The surface covered by this nanobody was a largely helical face of a bacterial DUF3781 domain-containing protein, where glutamates lay among hydrophobic side chains and lysines.

Target: MNEALKVSITKGFKNTLLGFVRIRKNLDVTHFSDIETEAFIEEILLSTPLEDIETKGKNHYFRCVEKNAILTVNAHRLTIITAKTINNSLRTKKVT

Starting nanobody: EVQLAESGGGLVEPGGSLRLSCAASGRTFSDLDFGWGRQAPGKQRELVATIFIEGGTHYVDSVKGRFTISRDNAKNTVYLQMNSLKPEDTAVYYCNAFGRRLGGAKYESWGQGTQVTVSS

This is the structural model for those sequences.
Amino acid sequence: MNEALKVSITKGFKNTLLGFVRIRKNLDVTHFSDIETEAFIEEILLSTPLEDIETKGKNHYFRCVEKNAILTVNAHRLTIITAKTINNSLRTKKVT
Amino acid sequence: EVQLAESGGGLVEPGGSLRLSCAASGRTFSDLDFGWGRQAPGKQRELVATIFIEGGTHYVDSVKGRFTISRDNAKNTVYLQMNSLKPEDTAVYYCNAFGRRLGGAKYESWGQGTQVTVSS
Repeated sequence: MNEALKVSITKGFKNTLLGFVRIRKNLDVTHFSDIETEAFIEEILLSTPLEDIETKGKNHYFRCVEKNAILTVNAHRLTIITAKTINNSLRTKKVT
Repeated sequence: EVQLAESGGGLVEPGGSLRLSCAASGRTFSDLDFGWGRQAPGKQRELVATIFIEGGTHYVDSVKGRFTISRDNAKNTVYLQMNSLKPEDTAVYYCNAFGRRLGGAKYESWGQGTQVTVSS
């Protein structure tokens, strides 16, 4: 993982609109529009320091303390596959 | 499609200030995130400042505390206030717009660039 790859993931991820509904629920931001949801995800990804990103296989785990969020990105599909708050890690659900 | 036009670059002494402007047209400005990238000779372009739809900002460590990104949705303009400029800030600065809606791939657009030179 490096800064260029992080920026590429931030700008290139894709999820279904149903995936956004699930991400909003899991991050407790159900009032966000689709556009606000996308921008919030971008902010989480970009704001996560490189040292707080764990890579295991094709998955990158973004632990963003600043935004109280953990996002898992599948780099092969370029998709956010899990989202949870740091305080609610036991409620992780798959998103796409 | 969004068109981006940068201005405000120039020659400045170390310790000086410049304010870059980026006029955006062609798409709903308030639906996009914006950033400023820079590219020095022989180096890769790097995104140094970003402003998100909700007003959050992000800066790379090398510019934190010296650069401020802002946006004016009424004027469809993004600004980069650069203070305490150093010779290593010398680069072509590019305005960047990104985001997506309408079911497509992620959208990204870059402007033509404006030169900033910090030299005695």

All structures and effects on binding were computational calls from a prediction model, not measurements. Residues were numbered sequentially along each chain, without an antibody numbering scheme. Each mutant was built from and compared with the parent sequence, the best design up to that point.

The first mutant combined p.Phe52Tyr, p.Glu54Asp and p.Gly56Ala in CDR2 with p.Phe98Tyr in CDR3. Binder Phe52 had rested on target Glu42, Glu43 and Leu46, Glu54 on target Glu36, and Phe98 on target Lys11 and Glu42; Gly56 grazed target Glu43. Recognition was predicted to deteriorate sharply, and no reliable pose emerged. The added hydroxyls may have fitted poorly, though no edit was isolated.

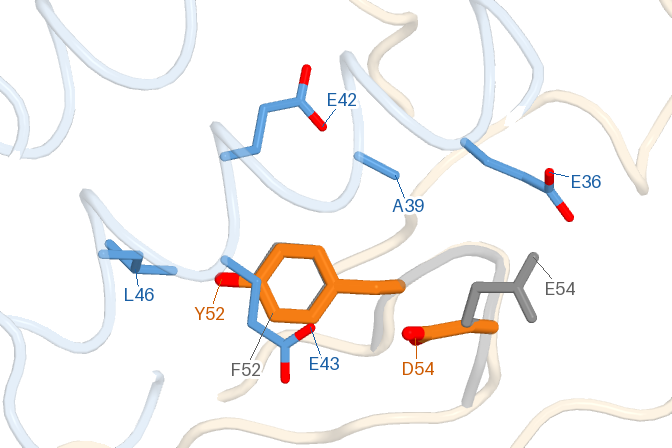
Edits p.Phe52Tyr and p.Glu54Asp overlaid on the earlier pose near target Glu36, Glu42 and Leu46, with old side chains gray, new ones orange and target residues blue. Each close-up shows one of several predicted models, with close polar atoms joined by dashes; some don't hold up in repeat predictions, and the text doesn't count them.

Next, p.Arg101Asp changed a CDR3 residue without steady contacts, while p.Lys106Arg replaced a lysine salt-bridged to target Glu38 and Glu42. For predicted binding, the pair was very harmful. The model found no convincing placement, leaving the cause unexplained.

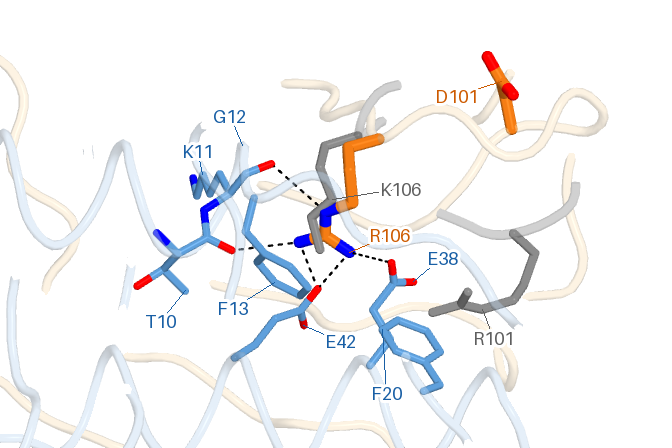
Edits p.Lys106Arg and p.Arg101Asp, with target Lys11, Glu38 and Glu42.

Edit p.His58Phe altered a CDR2 contact with target Leu46, and p.Lys106His replaced the same bridging lysine. Per the model, binding moved steeply downward, with no dependable pose. Histidine, shorter and mostly uncharged, probably could not maintain the salt bridges.

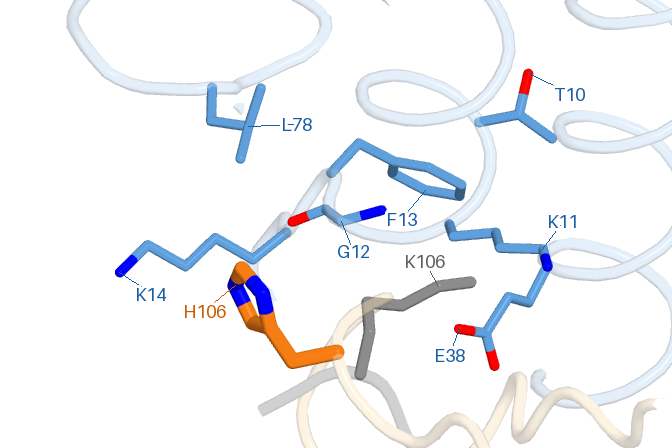
Edit p.Lys106His overlaid on the earlier pose near target Lys11 and Glu38.

Another mutant carried p.Thr50Val, p.Phe52Pro, p.Ile53Tyr and p.Arg100Lys. Binder Thr50 and Phe52 had shared target Leu46, Ile53 had covered target Ile35 and Ala39, and Arg100 had paired with target Glu38. The computed effect was strongly unfavorable, and the pose uncertain. Proline may have distorted CDR2 as well as removing its aromatic contact.

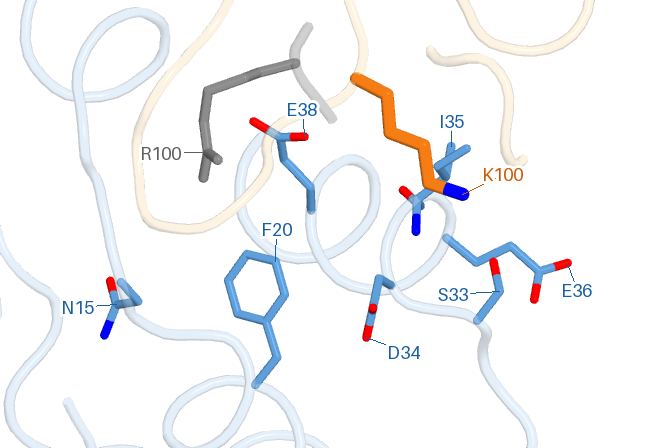
Edit p.Arg100Lys overlaid on the earlier pose near target Ile35 and Glu38.

Edits p.Asp33Asn, p.Thr57Ile and p.His58Tyr then accompanied p.Lys106Arg. In CDR1, Asp33 had sat near the like charge of target Glu42; Thr57 had brushed target Glu43, His58 had touched target Leu46, and Lys106 had bridged to both nearby glutamates. The set yielded a tighter predicted binder and became the parent sequence. Tyr58 spanned target Leu46 and Ser47, while Arg106 kept the bridge to target Glu42 but approached the positive Lys11. Neutral Asn33 plausibly relieved repulsion, although the credit could not be divided.

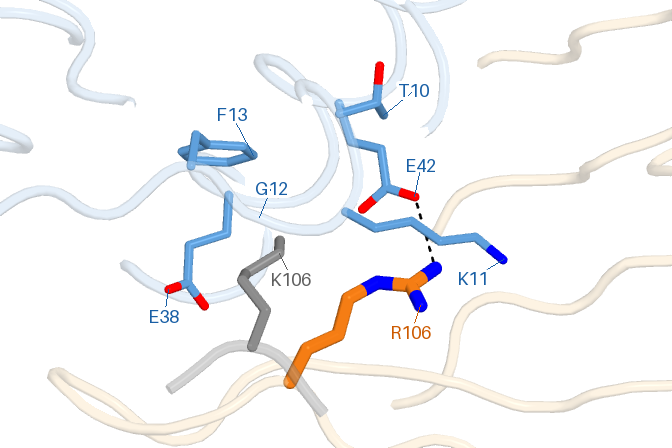
Edit p.Lys106Arg, with target Lys11, Glu38 and Glu42.

Edits p.Phe34Val in CDR1 and p.Ala105Val in CDR3 replaced residues lacking steady target contacts. Recognition was expected to improve, and both were carried forward. Neither valine made a lasting contact, but binder Ile53 regained its packing on target Ala39, suggesting an indirect effect on loop shape.

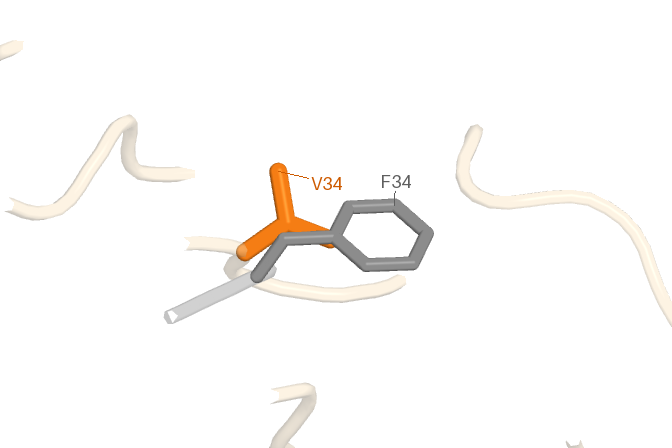
Edit p.Phe34Val, with no target residue close enough to draw.

The following mutant joined p.Glu54Leu, p.Gly56Ser, p.Tyr58His and p.Phe98Leu. Binder Glu54 now lay across target Phe32, Glu36, Ala39 and Phe40, Gly56 skimmed target Glu43, Tyr58 covered target Leu46 and Ser47, and Phe98 met target Glu42. For modelled binding, these edits were severely harmful. Leu54 kept the packing and Ser56 hydrogen-bonded to target Glu43 and Lys67, but the pose shifted. His58 left target Leu46, and binder Phe52 left target Ala39 and Glu42, losses that perhaps outweighed the new bonds.

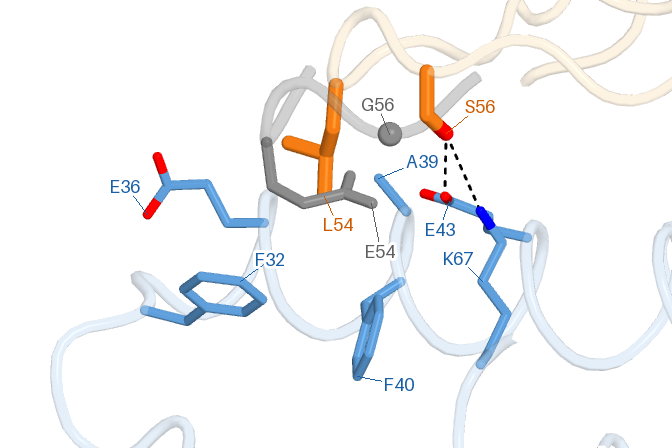
Edits p.Glu54Leu and p.Gly56Ser, with target Phe32, Phe40, Glu43 and Lys67.

Edits p.Phe52Asn, p.Glu54His, p.Gly56His and p.Phe98Glu revisited that area, including the ring lying on target Ala39, Glu42, Glu43 and Leu46. Computed binding fell far below that of the parent sequence, and no credible pose remained. Aromatic packing was presumably lost, and Glu98 may have been repelled by target Glu42.

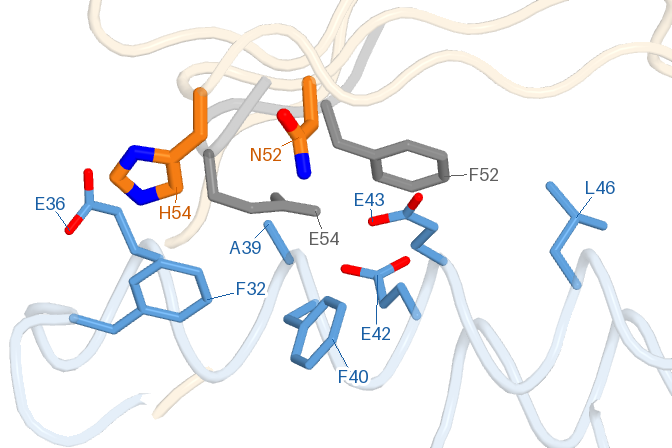
Edits p.Glu54His and p.Phe52Asn overlaid on the earlier pose near target Phe32, Ala39 and Leu46.

Within CDR2, p.Phe52Met, p.Ile53Met, p.Ile57Thr and p.Tyr58Val changed residues packed along the target from Ile35 to Ser47, including Ile57, whose backbone hydrogen-bonded to target Lys67. The predicted effect was heavily unfavorable, without a trustworthy pose. Flexible methionines and a small valine perhaps matched the helix less well than the rings did.

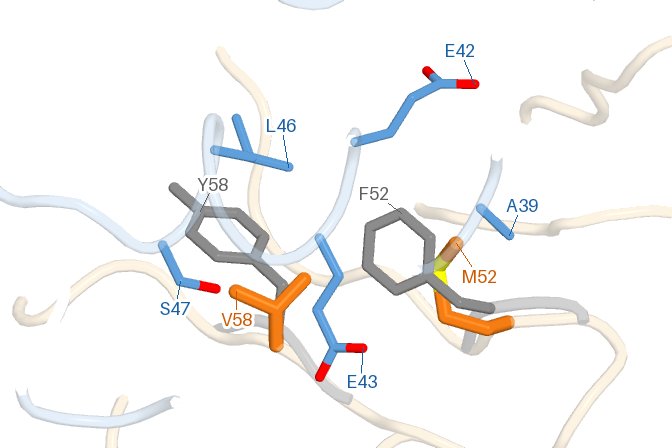
Edits p.Phe52Met and p.Tyr58Val overlaid on the earlier pose near target Ala39, Leu46 and Ser47.

Edit p.Glu54Asn shortened the residue lying against target Phe32 and Phe40, and p.Arg106Tyr replaced the partner of target Glu42. They yielded a much looser predicted binder. Asn54 exchanged its packing for a hydrogen bond to target Glu43, while Tyr106 touched target Lys11 but could form no salt bridge. Either loss could have mattered.

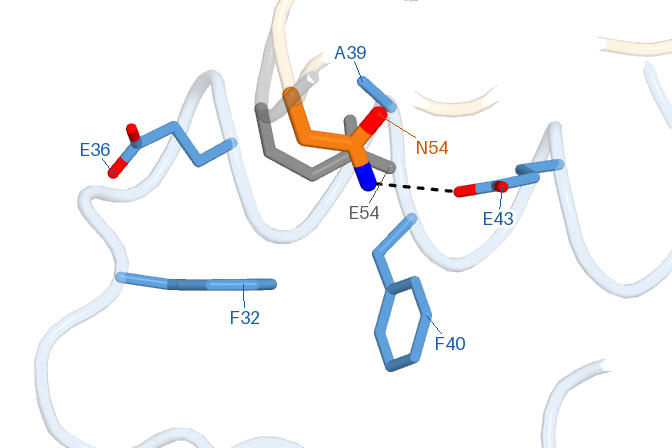
Edit p.Glu54Asn, with target Phe32, Phe40 and Glu43.

Edits p.Asp31Glu, p.Asn33Phe and p.Gly56Thr enlarged residues only lightly touching target Ile35, Ala39, Glu42 or Glu43, and p.Phe98Arg replaced the ring on target Glu42. Recognition was forecast to worsen greatly. Crowding was a possible cause, but the model gave no firm pose to confirm it.

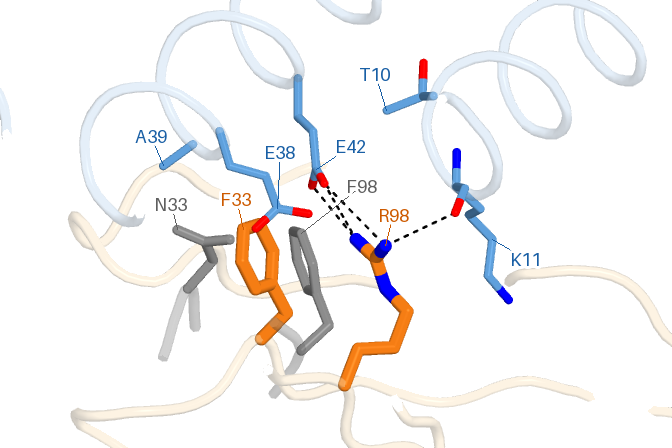
Edits p.Asn33Phe and p.Phe98Arg, with target Lys11, Glu38 and Glu42.

Edits p.Asn33Asp, p.Gly56Ala and p.Phe98Leu, all near target Glu42 or Glu43, came with p.Arg100Glu. Binder Arg100 had bridged to target Glu38 and bonded to the backbone of target Lys11 and Phe13. For expected binding, the combination was highly damaging, and the pose unresolved. Added carboxylates beside an acidic helix probably brought repulsion.

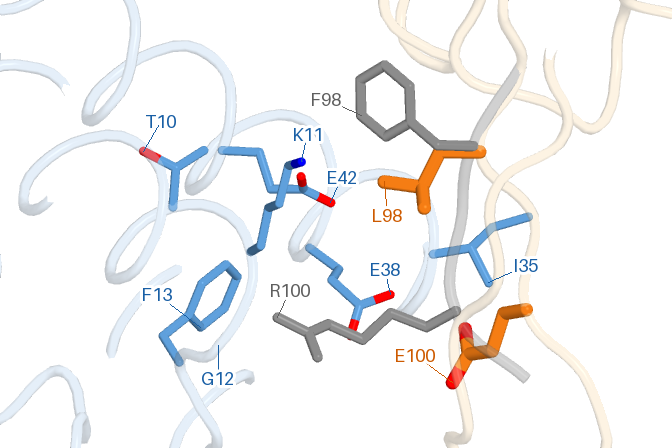
Edits p.Arg100Glu and p.Phe98Leu overlaid on the earlier pose near target Lys11, Glu38 and Glu42.

Edits p.Glu54Ser and p.Gly56Ala altered the contact with target Phe32 and Phe40 and the glycine beside target Glu43. Per the model, binding moved neither up nor down appreciably, so the parent sequence stayed. In a shifted pose, Ser54 made a backbone hydrogen bond to target Glu42 and binder Asn33 bonded to target Glu38, apparently offsetting lost packing.

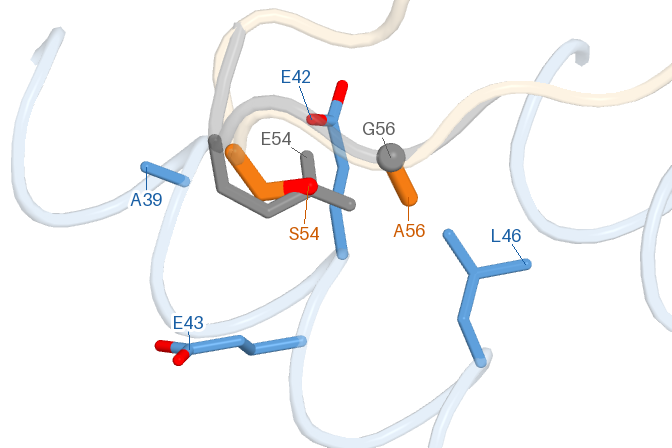
Edits p.Glu54Ser and p.Gly56Ala near target Glu42, Glu43 and Leu46, with the old binder overlaid on the new pose.

Edit p.Ile57Thr, at the backbone contact with target Lys67, accompanied p.Arg101Asp, p.Leu102Arg and p.Tyr107Phe, at CDR3 positions without steady contacts. The computed effect was favorable, and all four entered the parent sequence. Thr57 kept its bond and the other three still made no steady contact. Binder Arg106, however, gained a bridge to target Glu38 and a bond to the target Phe13 backbone, suggesting a better-seated loop. Both p.Arg101Asp and p.Lys106Arg, unfavorable as a pair in the starting nanobody, were thus accommodated in this background.

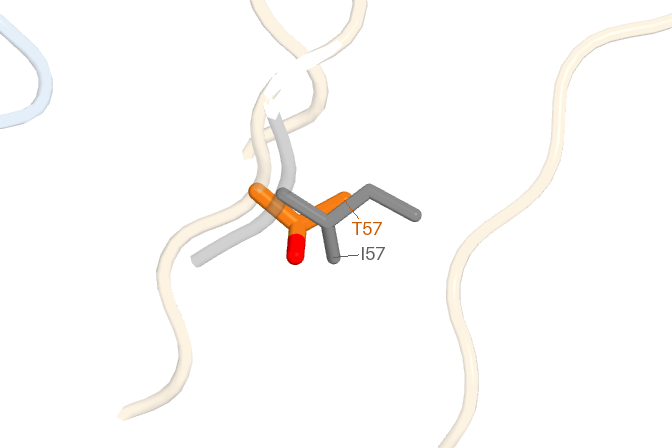
Edit p.Ile57Thr, with no target residue near enough to show.

Edits p.Thr57Met and p.Tyr58Thr changed the contacts with target Lys67, Leu46 and Ser47; p.Asn96Asp altered a residue grazing target Lys11, and p.Arg106Gly removed the bridging arginine. The mutant was a far weaker predicted binder. It docked differently, with Thr58 on target His76 and Asp96 paired with target Arg77, probably because anchors for the original site were gone.

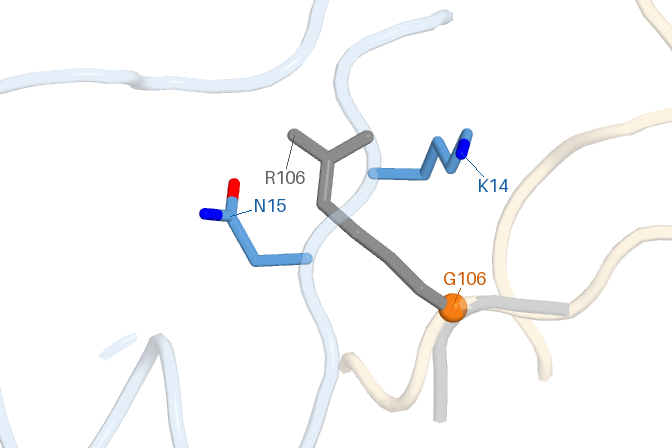
Edit p.Arg106Gly near target Lys14 and Asn15, with the old binder overlaid on the new pose.

Edits p.Glu54Asp, p.Thr57Ile and p.Tyr58His changed contacts with target Phe32 and Phe40, Lys67, and Leu46, respectively, while p.Val105Ala changed a residue with none. Recognition was predicted to decline markedly. Asp54 packed only on target Ala39 yet remained near the like-charged Glu43, and Ile57 lost the backbone bond, although His58 kept its contacts. Binder Phe52 and Ile53 also left target Ala39, suggesting a loosened CDR2.

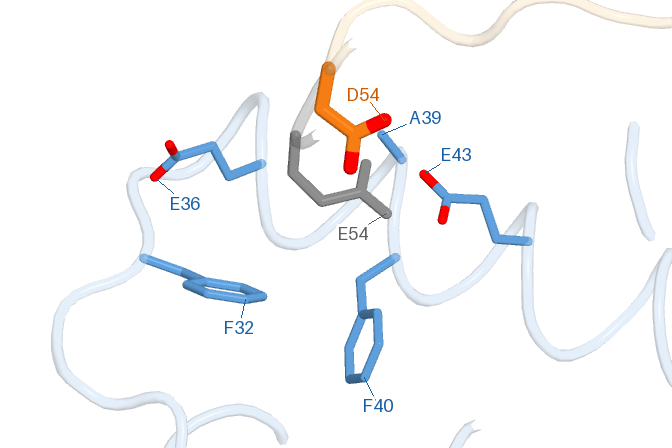
Edit p.Glu54Asp, with target Phe32, Ala39, Phe40 and Glu43.

The best design retained p.Asp33Asn, p.Phe34Val, p.His58Tyr, p.Arg101Asp, p.Leu102Arg, p.Ala105Val, p.Lys106Arg and p.Tyr107Phe, with position 57 back at threonine. It was predicted to bind far better than the start, through a confidently modelled interface.

Final nanobody: EVQLAESGGGLVEPGGSLRLSCAASGRTFSDLNVGWGRQAPGKQRELVATIFIEGGTYYVDSVKGRFTISRDNAKNTVYLQMNSLKPEDTAVYYCNAFGRDRGGVRFESWGQGTQVTVSS

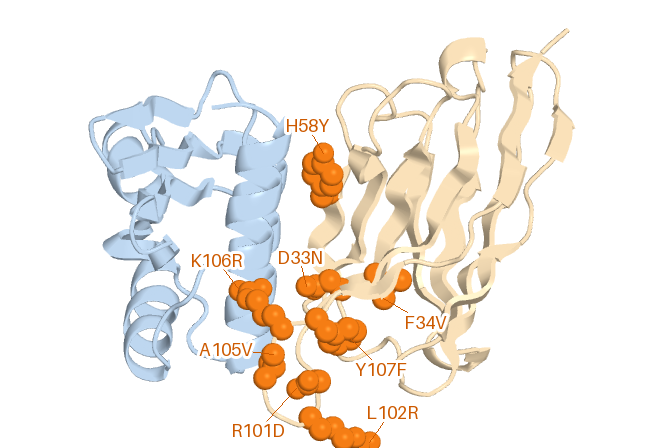
The final complex, with the target pale blue, the binder pale orange and side chains differing from the start as orange spheres.

The predictions favored long, positive side chains at binder positions 100 and 106, facing target Glu38 and Glu42, and a neutral asparagine at 33 to hydrogen-bond with Glu42. Along the same helix, they favored binder Phe52 and Tyr58 around target Leu46, Ile53 on target Ile35 and Ala39, and Glu54 reaching target Phe32 and Phe40, although serine was tolerated there in a shifted pose. Binder Phe98 and Glu108 engaged target Lys11, while framework Leu47 and Lys64 met target Leu46 and Glu66, respectively.

The predictions disfavored mutants that replaced Phe52 or Phe98, shrank Tyr58, removed the positive charge at 100 or 106, or added acidic residues facing the target's glutamates. Because edits always came in groups, these preferences remained inferences rather than isolated effects.